User: The target is a RelE/StbE family addiction module toxin from Pseudomonas.

Target sequence: MPLEWSDQALDDLADIIDYVEQHNSNASVALQHKVGAATQRLSSIPYSYRSGRVPGTREMVVNSNYLLVYRVNGRIRILTLVHTRQQYPRNS

Starting nanobody sequence: QLQLVESGGGLVQAGGSMRLSCAASGTNEFLSRGWHRQAPGKQRELVAKILRRRTYIDDSVKGRFTISRDNTKNTVYLQMNSLKVEDTAVYYCAAWNLLFGDLQYWGQGTQVTVSS

In silico complex, binder last:
Amino acid sequence: MPLEWSDQALDDLADIIDYVEQHNSNASVALQHKVGAATQRLSSIPYSYRSGRVPGTREMVVNSNYLLVYRVNGRIRILTLVHTRQQYPRNS
Amino acid sequence: QLQLVESGGGLVQAGGSMRLSCAASGTNEFLSRGWHRQAPGKQRELVAKILRRRTYIDDSVKGRFTISRDNTKNTVYLQMNSLKVEDTAVYYCAAWNLLFGDLQYWGQGTQVTVSS
């Protein structure tokens, strides 16, 4: 199934990777690999992960600290990445 | 393979300005671009980076340096104003992928020398 990233999700990824890099370069690299691997699995089995907090979305655990939030509608759209303890949804 | 070609370095007086350019052979939406510098006897440090519409400028140069991108030329610029002697370093253009991110690409480096 085709997979795409929203602008928000790309910005979130960039922010998260930058934050983690400032604390631990090895952890940053590991997180990047886990995100890449997660999107590959998601393209294969888009309905296998739980319903998200927002109706019409699903959530996939990337690691103990981060979740991918996505939608499936003929294609997979990554909507945002959030920290597992972060308030979500965010205020508009 | 991604190739990065730097230009624009040289000698400049303190208080002066200089623009560095980094042309790339190709880009994609996951590719972050940036500039690092390495002064004699120091470790290489990040100066600025750009991805999409987001930019980062290191605090040591904030207000003096600006990073920008021309997508039609696949080129990233570092505009350096109000240059100080401590800005003297070899400046390296860099690119890295946000996914599978151990893969980093570096330019050859260009010397910037700021004289008092």
């Amino acid at each position: 199934m085709p997979l795409e990233w929203s602008d928000q999700a790309l910005d979130d990824l960039a922010d998260i990777i930058d934050y983690v890099e400032q604390h631990n370069s090895n952890a940053s690299v590991a997180l990047q690999h886990k995100v890449g691997a997660a999107t590959q699995r998601l393209s294969s089995i888009p309905y296998s992960y739980r319903s998200g907090r927002v109706p019409g979305t699903r959530e996939m655990v990337v690691n103990s600290n981060y979740l991918l939030v996505y939608r499936v509608n003929g294609r997979i759209r990554i909507l945002t990445l959030v920290h597992t303890r972060q308030q979500y949804p965010r205020n508009s | 393979q991604l190739q990065l070609v730097e230009s624009g370095g040289g000698l400049v007086q303190a208080g002066g300005s200089m623009r560095l350019s980094c042309a790339a052979s190709g880009t994609n939406e996951f590719l972050s671009r940036g500039w690092h510098r390495q002064a004699p006897g120091k470790q290489r440090e990040l100066v600025a980076k750009i991805l999409r519409r987001r930019t980062y400028i290191d605090d040591s140069v904030k207000g003096r340096f600006t990073i920008s991108r021309d997508n039609t030329k696949n080129t990233v610029y570092l505009q350096m104003n109000s240059l100080k002697v401590e800005d003297t370093a070899v400046y390296y253009c860099a690119a890295w992928n946000l996914l599978f991110g151990d893969l980093q690409y570096w330019g050859q480096g260009t010397q910037v020398t700021v004289s008092s």

Model: All structures and binding changes discussed here are computed predictions, not lab measurements.

User: The first round changes the binder's Tyr56 to Asn in CDR2, where the tyrosine has no lasting contact with the target. Is the prediction a gain, a loss or no change?

Model: No change. Asn56 only grazes the target's Asp18, so this position seems peripheral. The starting design remains the running best.

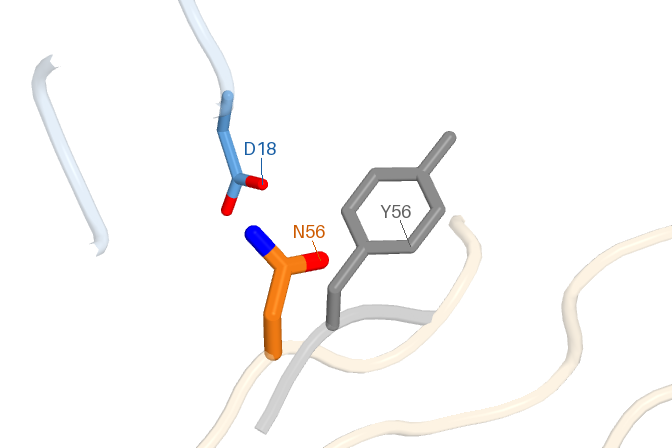
Tyr56 to Asn is shown near the target's Asp18, with the old side chain gray, the new one orange and target residues blue. Throughout, dashed lines are the polar contacts of just the one model drawn; the discussion ignores those that don't recur across predictions.

User: Asp102 in CDR3 brushes the target's Val29 and His33. Would Asp102 to Phe be expected to disrupt binding?

Model: No, predicted binding looks undisturbed. Phe102 finds no steady partner on the target, and the aspartate's faint contacts probably add little. The substitution is not kept.

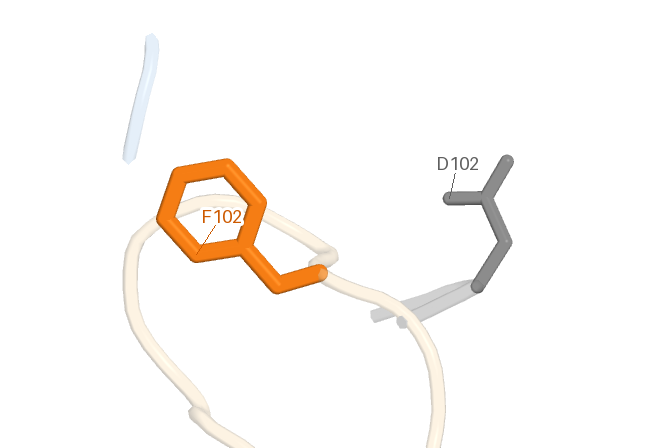
Asp102 to Phe is shown with the old binder laid onto the new pose and no target residue close enough to draw.

User: Phe30 in CDR1 rests against the target's Trp5 and Leu10. Pick the word for predicted binding with Phe30 to Leu: stronger or weaker?

Model: Stronger, and this becomes the running best. Leu30 touches the same two residues, while the binder's Arg53 gains a salt bridge to the target's Asp15 and its Arg54 meets the target's Ala14. A smaller hydrophobic side chain may let the nanobody settle more favorably against the helix.

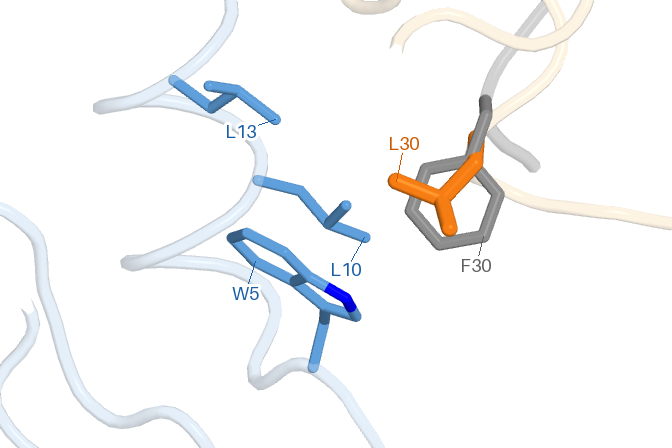
Phe30 to Leu is shown with the target's Trp5, Leu10 and Leu13.

User: Leu51 in CDR2 lies against the target's Ala14. Does Leu51 to Asn compromise recognition?

Model: Yes, predicted recognition is compromised, so Leu51 stays. The variant has no reliable pose from which to read contacts, but a polar amide is probably a poor partner for alanine's methyl group.

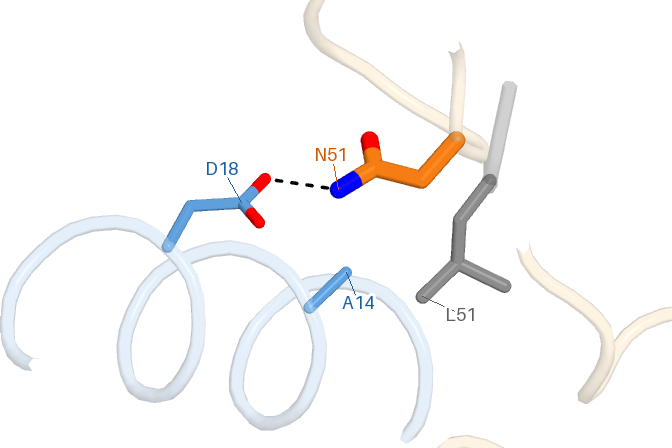
Leu51 to Asn is shown with the target's Ala14 and Asp18.

User: Arg54 in CDR2 lies along the target's Ala14, Asp15 and Asp18, forming salt bridges with both aspartates. Relative to the running best, is the Arg54 to Leu variant a tighter or a looser binder?

Model: Neither; predicted affinity is about the same, and Arg54 stays. Leu54 gives up the salt bridges but still touches the target's Ala14 and Asp18, suggesting that nonpolar packing can stand in for charge here.

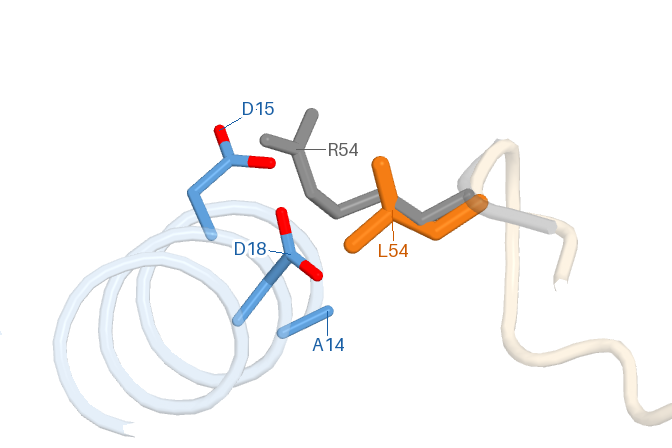
Arg54 to Leu is shown with the target's Ala14, Asp15 and Asp18.

User: Leu99 in CDR3 nestles among the target's Trp5, Leu13, Val35 and Gly36. Gain, loss or no change from Leu99 to Trp?

Model: A predicted loss, so Leu99 stays. The variant cannot be placed with confidence. This nonpolar patch seems to suit leucine's shape, and a broad, rigid indole may not fit.

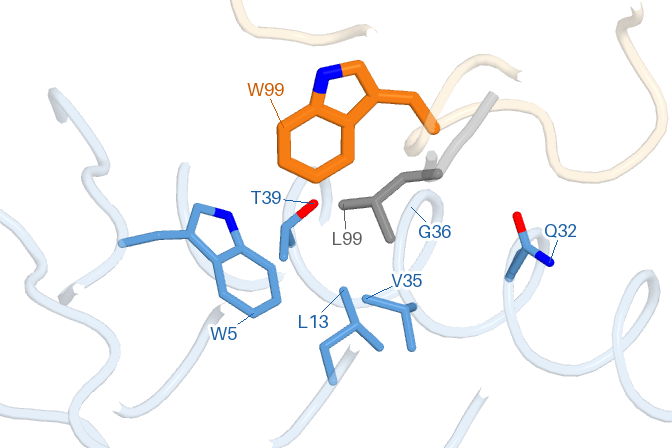
Leu99 to Trp is shown with the target's Trp5, Leu13, Gln32, Val35, Gly36 and Thr39.

User: Arg53 in CDR2 leans on the target's Asp11 and forms salt bridges with it and Asp15. Would Arg53 to Ala disrupt binding?

Model: Yes, predicted binding is disrupted, and the substitution is dropped. The pose becomes uncertain. Alanine has neither the reach nor the charge for those salt bridges, which this particular design appears to rely on.

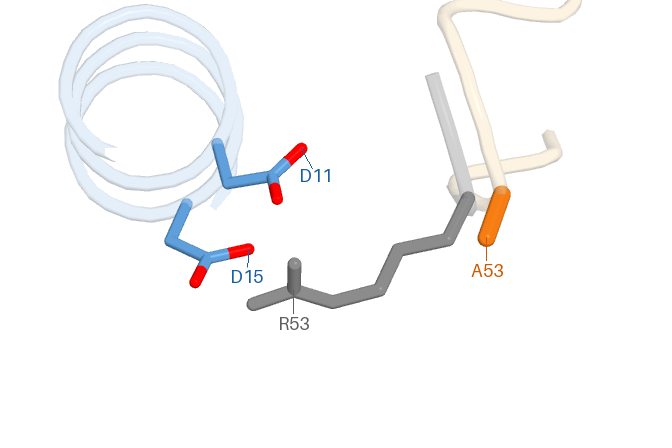
Arg53 to Ala is shown laid onto the earlier design's pose, with the target's Asp11 and Asp15.

User: Arg53 to Lys replaces that same partner of the target's Asp11 and Asp15. Is predicted binding stronger or weaker?

Model: Neither; about equal, so Arg53 stays. Lys53 keeps the salt bridge to the target's Asp11, though not the one to Asp15. A positive charge near Asp11 seems to be enough.

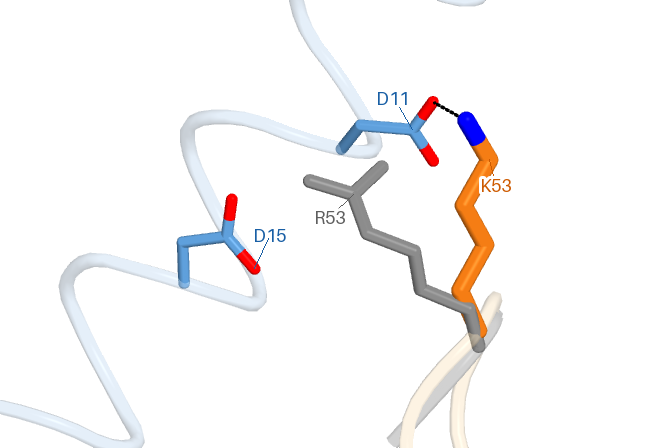
Arg53 to Lys is shown with the target's Asp11 and Asp15.

User: Back in CDR3, Leu99 contacts the target's Trp5, Leu13, Val35 and Gly36. Does Leu99 to His compromise recognition?

Model: Yes, modelled recognition suffers, and the running best stands. No dependable pose emerges. Histidine is more polar than leucine and, like tryptophan, has a flat ring, so the patch may prefer an aliphatic side chain.

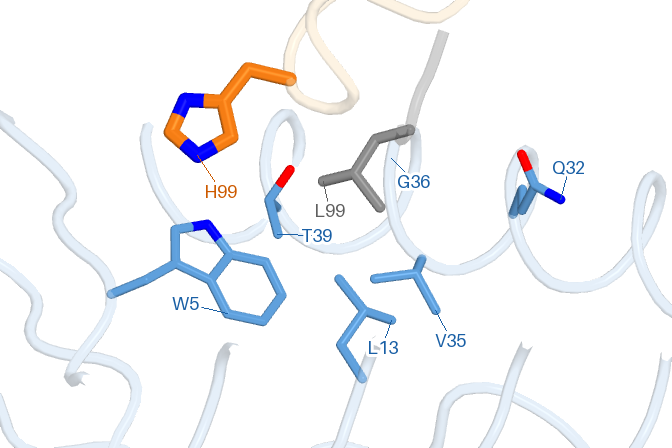
Leu99 to His is shown laid onto the earlier design's pose, with the target's Trp5, Leu13, Gln32, Val35, Gly36 and Thr39.

User: Arg52 in CDR2 forms salt bridges with the target's Asp7 and Asp11 and lies across Leu10 and Ala14. Is the Arg52 to Met variant tighter or looser than the running best?

Model: Far looser in the prediction, so it is dropped. Its placement on the target is unresolved. Methionine can mimic arginine's nonpolar stem but not its charged tip, which points to the salt bridges as the important part.

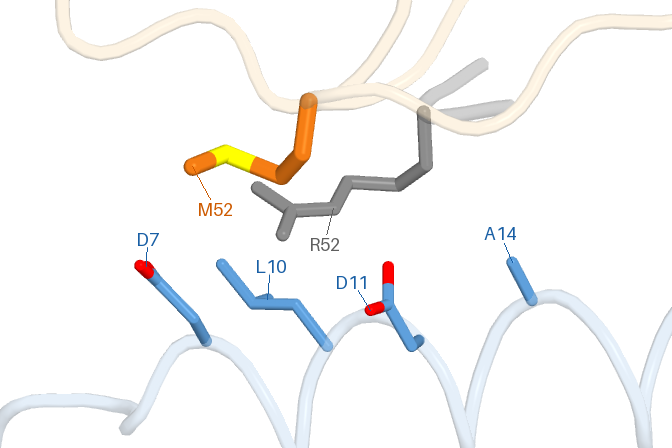
Arg52 to Met is shown with the target's Asp7, Leu10, Asp11 and Ala14.

User: The binder's neighboring Arg53 pairs with the target's Asp11 and Asp15. Gain, loss or no change from Arg53 to Leu?

Model: A predicted loss, and Arg53 stays. There is no trustworthy pose to inspect, but leucine offers more bulk than alanine and still falls short, so charge is probably what this design misses.

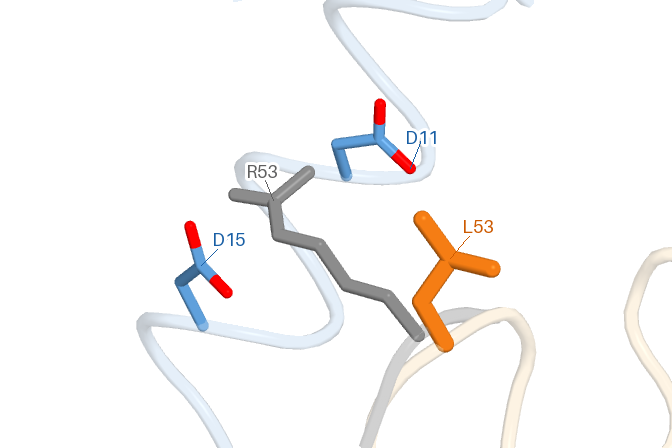
Arg53 to Leu is shown with the target's Asp11 and Asp15.

User: Would Arg52 to Phe disrupt binding, given that this binder arginine touches the target's Asp7, Leu10, Asp11 and Ala14?

Model: Yes, predicted binding is severely disrupted, and Arg52 stays. The variant finds no convincing pose. A phenyl ring could in principle cover the target's Leu10 and Ala14, but it offers the aspartates no countercharge.

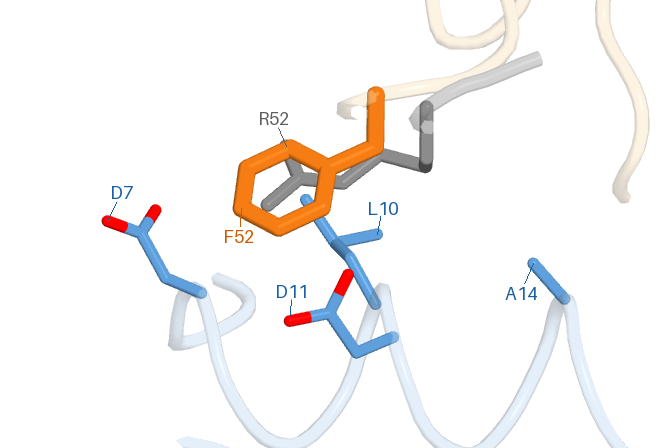
Arg52 to Phe is shown with the target's Asp7, Leu10, Asp11 and Ala14.

User: This round changes the binder's Arg53 to Pro, again opposite the target's Asp11 and Asp15. Which word fits its predicted binding, stronger or weaker?

Model: Weaker, so the running best is unchanged. The pose is too uncertain to give contacts. Proline removes the charge, as alanine and leucine do, and may also strain the CDR2 backbone.

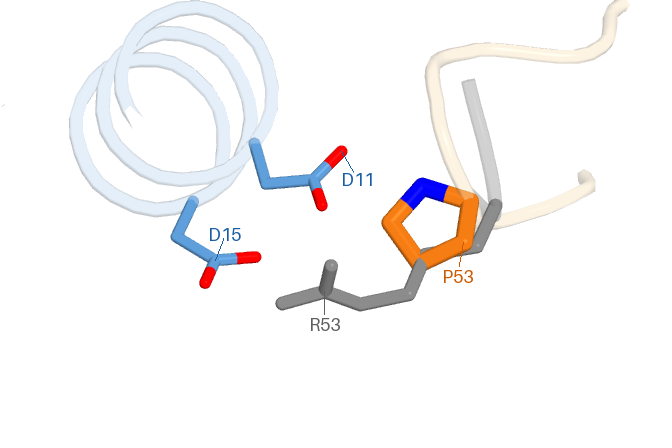
Arg53 to Pro is shown with the target's Asp11 and Asp15.

User: Does Arg52 to Tyr compromise recognition, where the binder meets the target's Asp7, Leu10, Asp11 and Ala14?

Model: Yes, predicted recognition is compromised, though less than with methionine or phenylalanine, and Arg52 stays. Tyrosine's hydroxyl might offer an aspartate a hydrogen bond, but without a reliable pose that is conjecture.

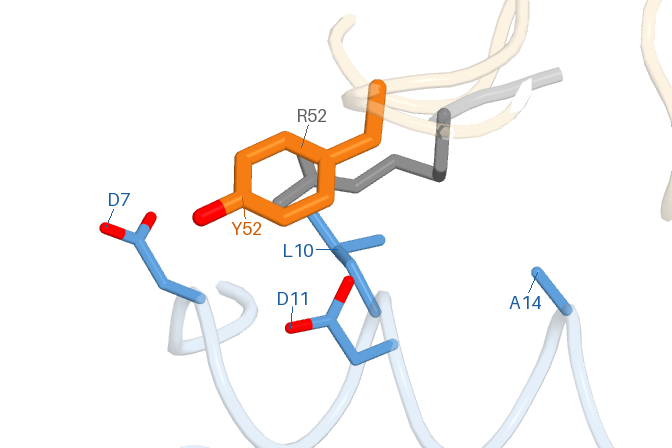
Arg52 to Tyr is shown with the target's Asp7, Leu10, Asp11 and Ala14.

User: The binder's Leu51 sits on the target's Ala14. Relative to the running best, does Leu51 to Thr give a tighter or a looser binder?

Model: Looser, by prediction, and it is not kept. The complex has no well-defined arrangement. Threonine, like asparagine, is smaller and more polar than leucine, suggesting that this spot needs ample hydrophobic surface.

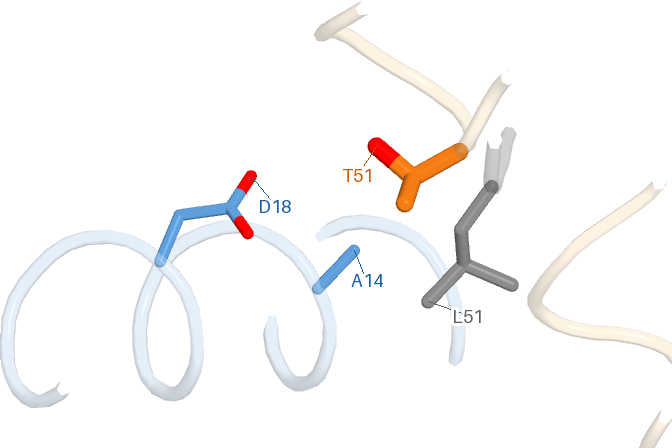
Leu51 to Thr is shown with the target's Ala14 and Asp18.

User: At that same contact with the target's Ala14, is there a gain, a loss or no change from Leu51 to Phe?

Model: A predicted gain, giving a new running best. Phe51 reaches the target's Leu10 as well as Ala14. In CDR1, Leu30 lets go of the target's Leu10, while Glu29 comes against the target's Trp5. The larger ring probably covers more of the helix's nonpolar face.

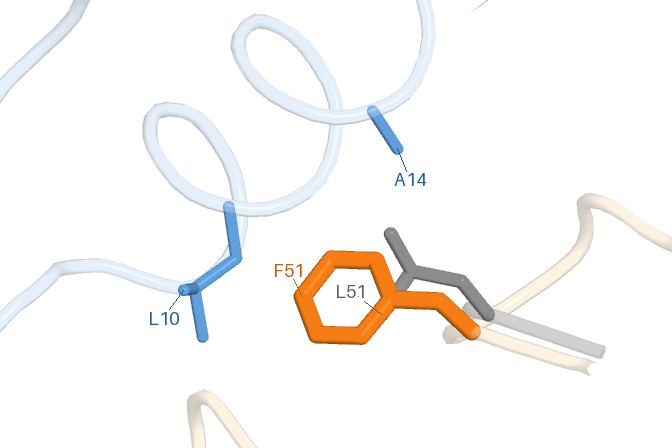
Leu51 to Phe is shown with the target's Leu10 and Ala14.

User: With Phe51 in place, the binder's Arg53 has a salt bridge to the target's Asp11. Would Arg53 to Ala disrupt binding in this design?

Model: No, predicted binding looks undisturbed, though the running best keeps Arg53. Ala53 makes no lasting contact with the target. The same substitution hurts in the Leu51 design, so Phe51's packing may make the interface less dependent on this charge.

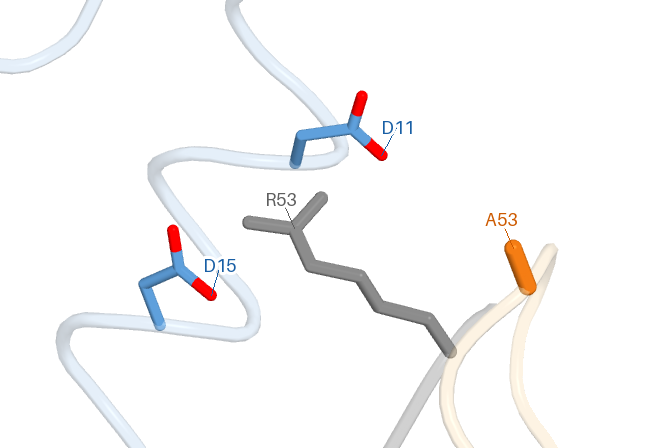
Arg53 to Ala is shown with the target's Asp11 and Asp15.

User: Leu30 in CDR1 now rests on just the target's Trp5. Stronger or weaker binding with Leu30 to Ile?

Model: Weaker in the prediction, so Leu30 stays. Ile30 still touches the target's Trp5, but the binder's Glu29 no longer does. Isoleucine branches closer to the backbone, which may shift the loop.

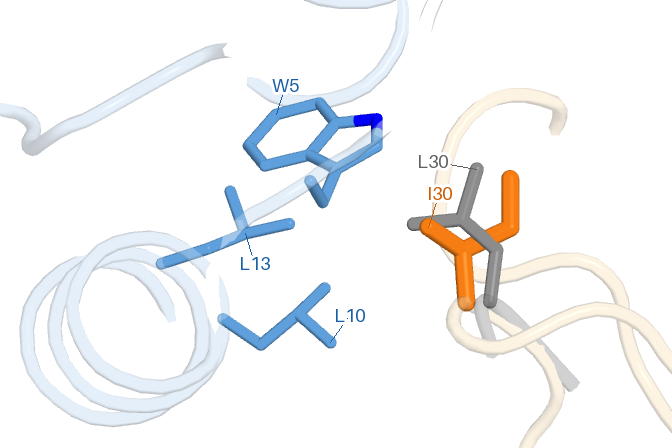
Leu30 to Ile is shown with the target's Trp5, Leu10 and Leu13.

User: Leu98 in CDR3 presses against the target's Leu13 and Ile17. Does Leu98 to Val compromise recognition?

Model: No, predicted recognition improves greatly, and this becomes the running best. Val98 keeps only the contact with the target's Ile17. Elsewhere in the binder, Phe51 now reaches the target's Leu13, Arg52 gains contact with its Ala14, and Lys49 forms a salt bridge with its Glu21. The shorter side chain may make room for CDR2 to close in on the helix.

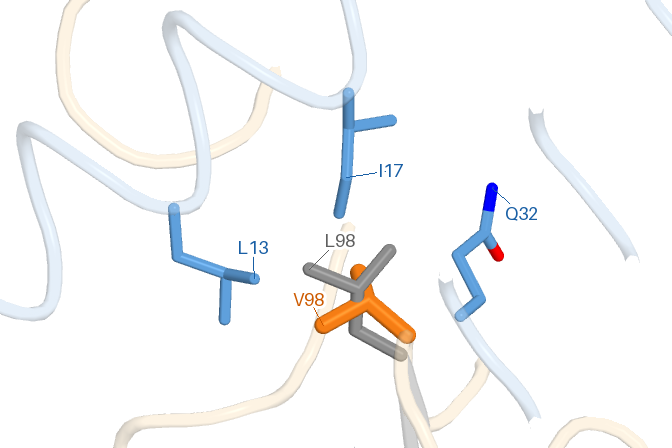
Leu98 to Val is shown with the target's Leu13, Ile17 and Gln32.

User: Which design comes out best overall?

Model: The one carrying Phe30 to Leu, Leu51 to Phe and Leu98 to Val. It is predicted to bind far better than the start, with a confidently modelled interface.

Its sequence: QLQLVESGGGLVQAGGSMRLSCAASGTNELLSRGWHRQAPGKQRELVAKIFRRRTYIDDSVKGRFTISRDNTKNTVYLQMNSLKVEDTAVYYCAAWNVLFGDLQYWGQGTQVTVSS

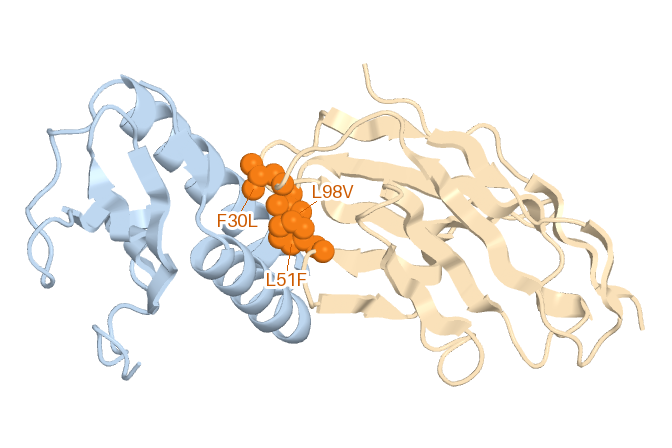
The whole final complex is shown with the target pale blue, the binder pale orange and the side chains that differ from the start as orange spheres.

User: What does this target want from a binder?

Model: The predictions favor positive charges facing the acidic side chains of the target helix from Asp7 to Glu21. The binder's Arg52, paired with the target's Asp7 and Asp11, matters most among those tested. Its Arg53 can become lysine, or alanine once Phe51 is present, and its Arg54 tolerates leucine. Its Lys49 pairs with the target's Glu21, though no substitution tests that contact.

They also favor closely fitted hydrophobic side chains on the binder: leucine at 30 against the target's Trp5, phenylalanine at 51 over its Leu13 and Ala14, a compact valine at 98 beside its Ile17, and leucine at 99 among its Trp5, Leu13, Val35 and Gly36. The substitutions at binder positions 56 and 102 make little difference.

They disfavor uncharged replacements at binder position 52, and at 53 in the Leu51 design, along with small polar residues at 51, isoleucine at 30, and tryptophan or histidine at 99.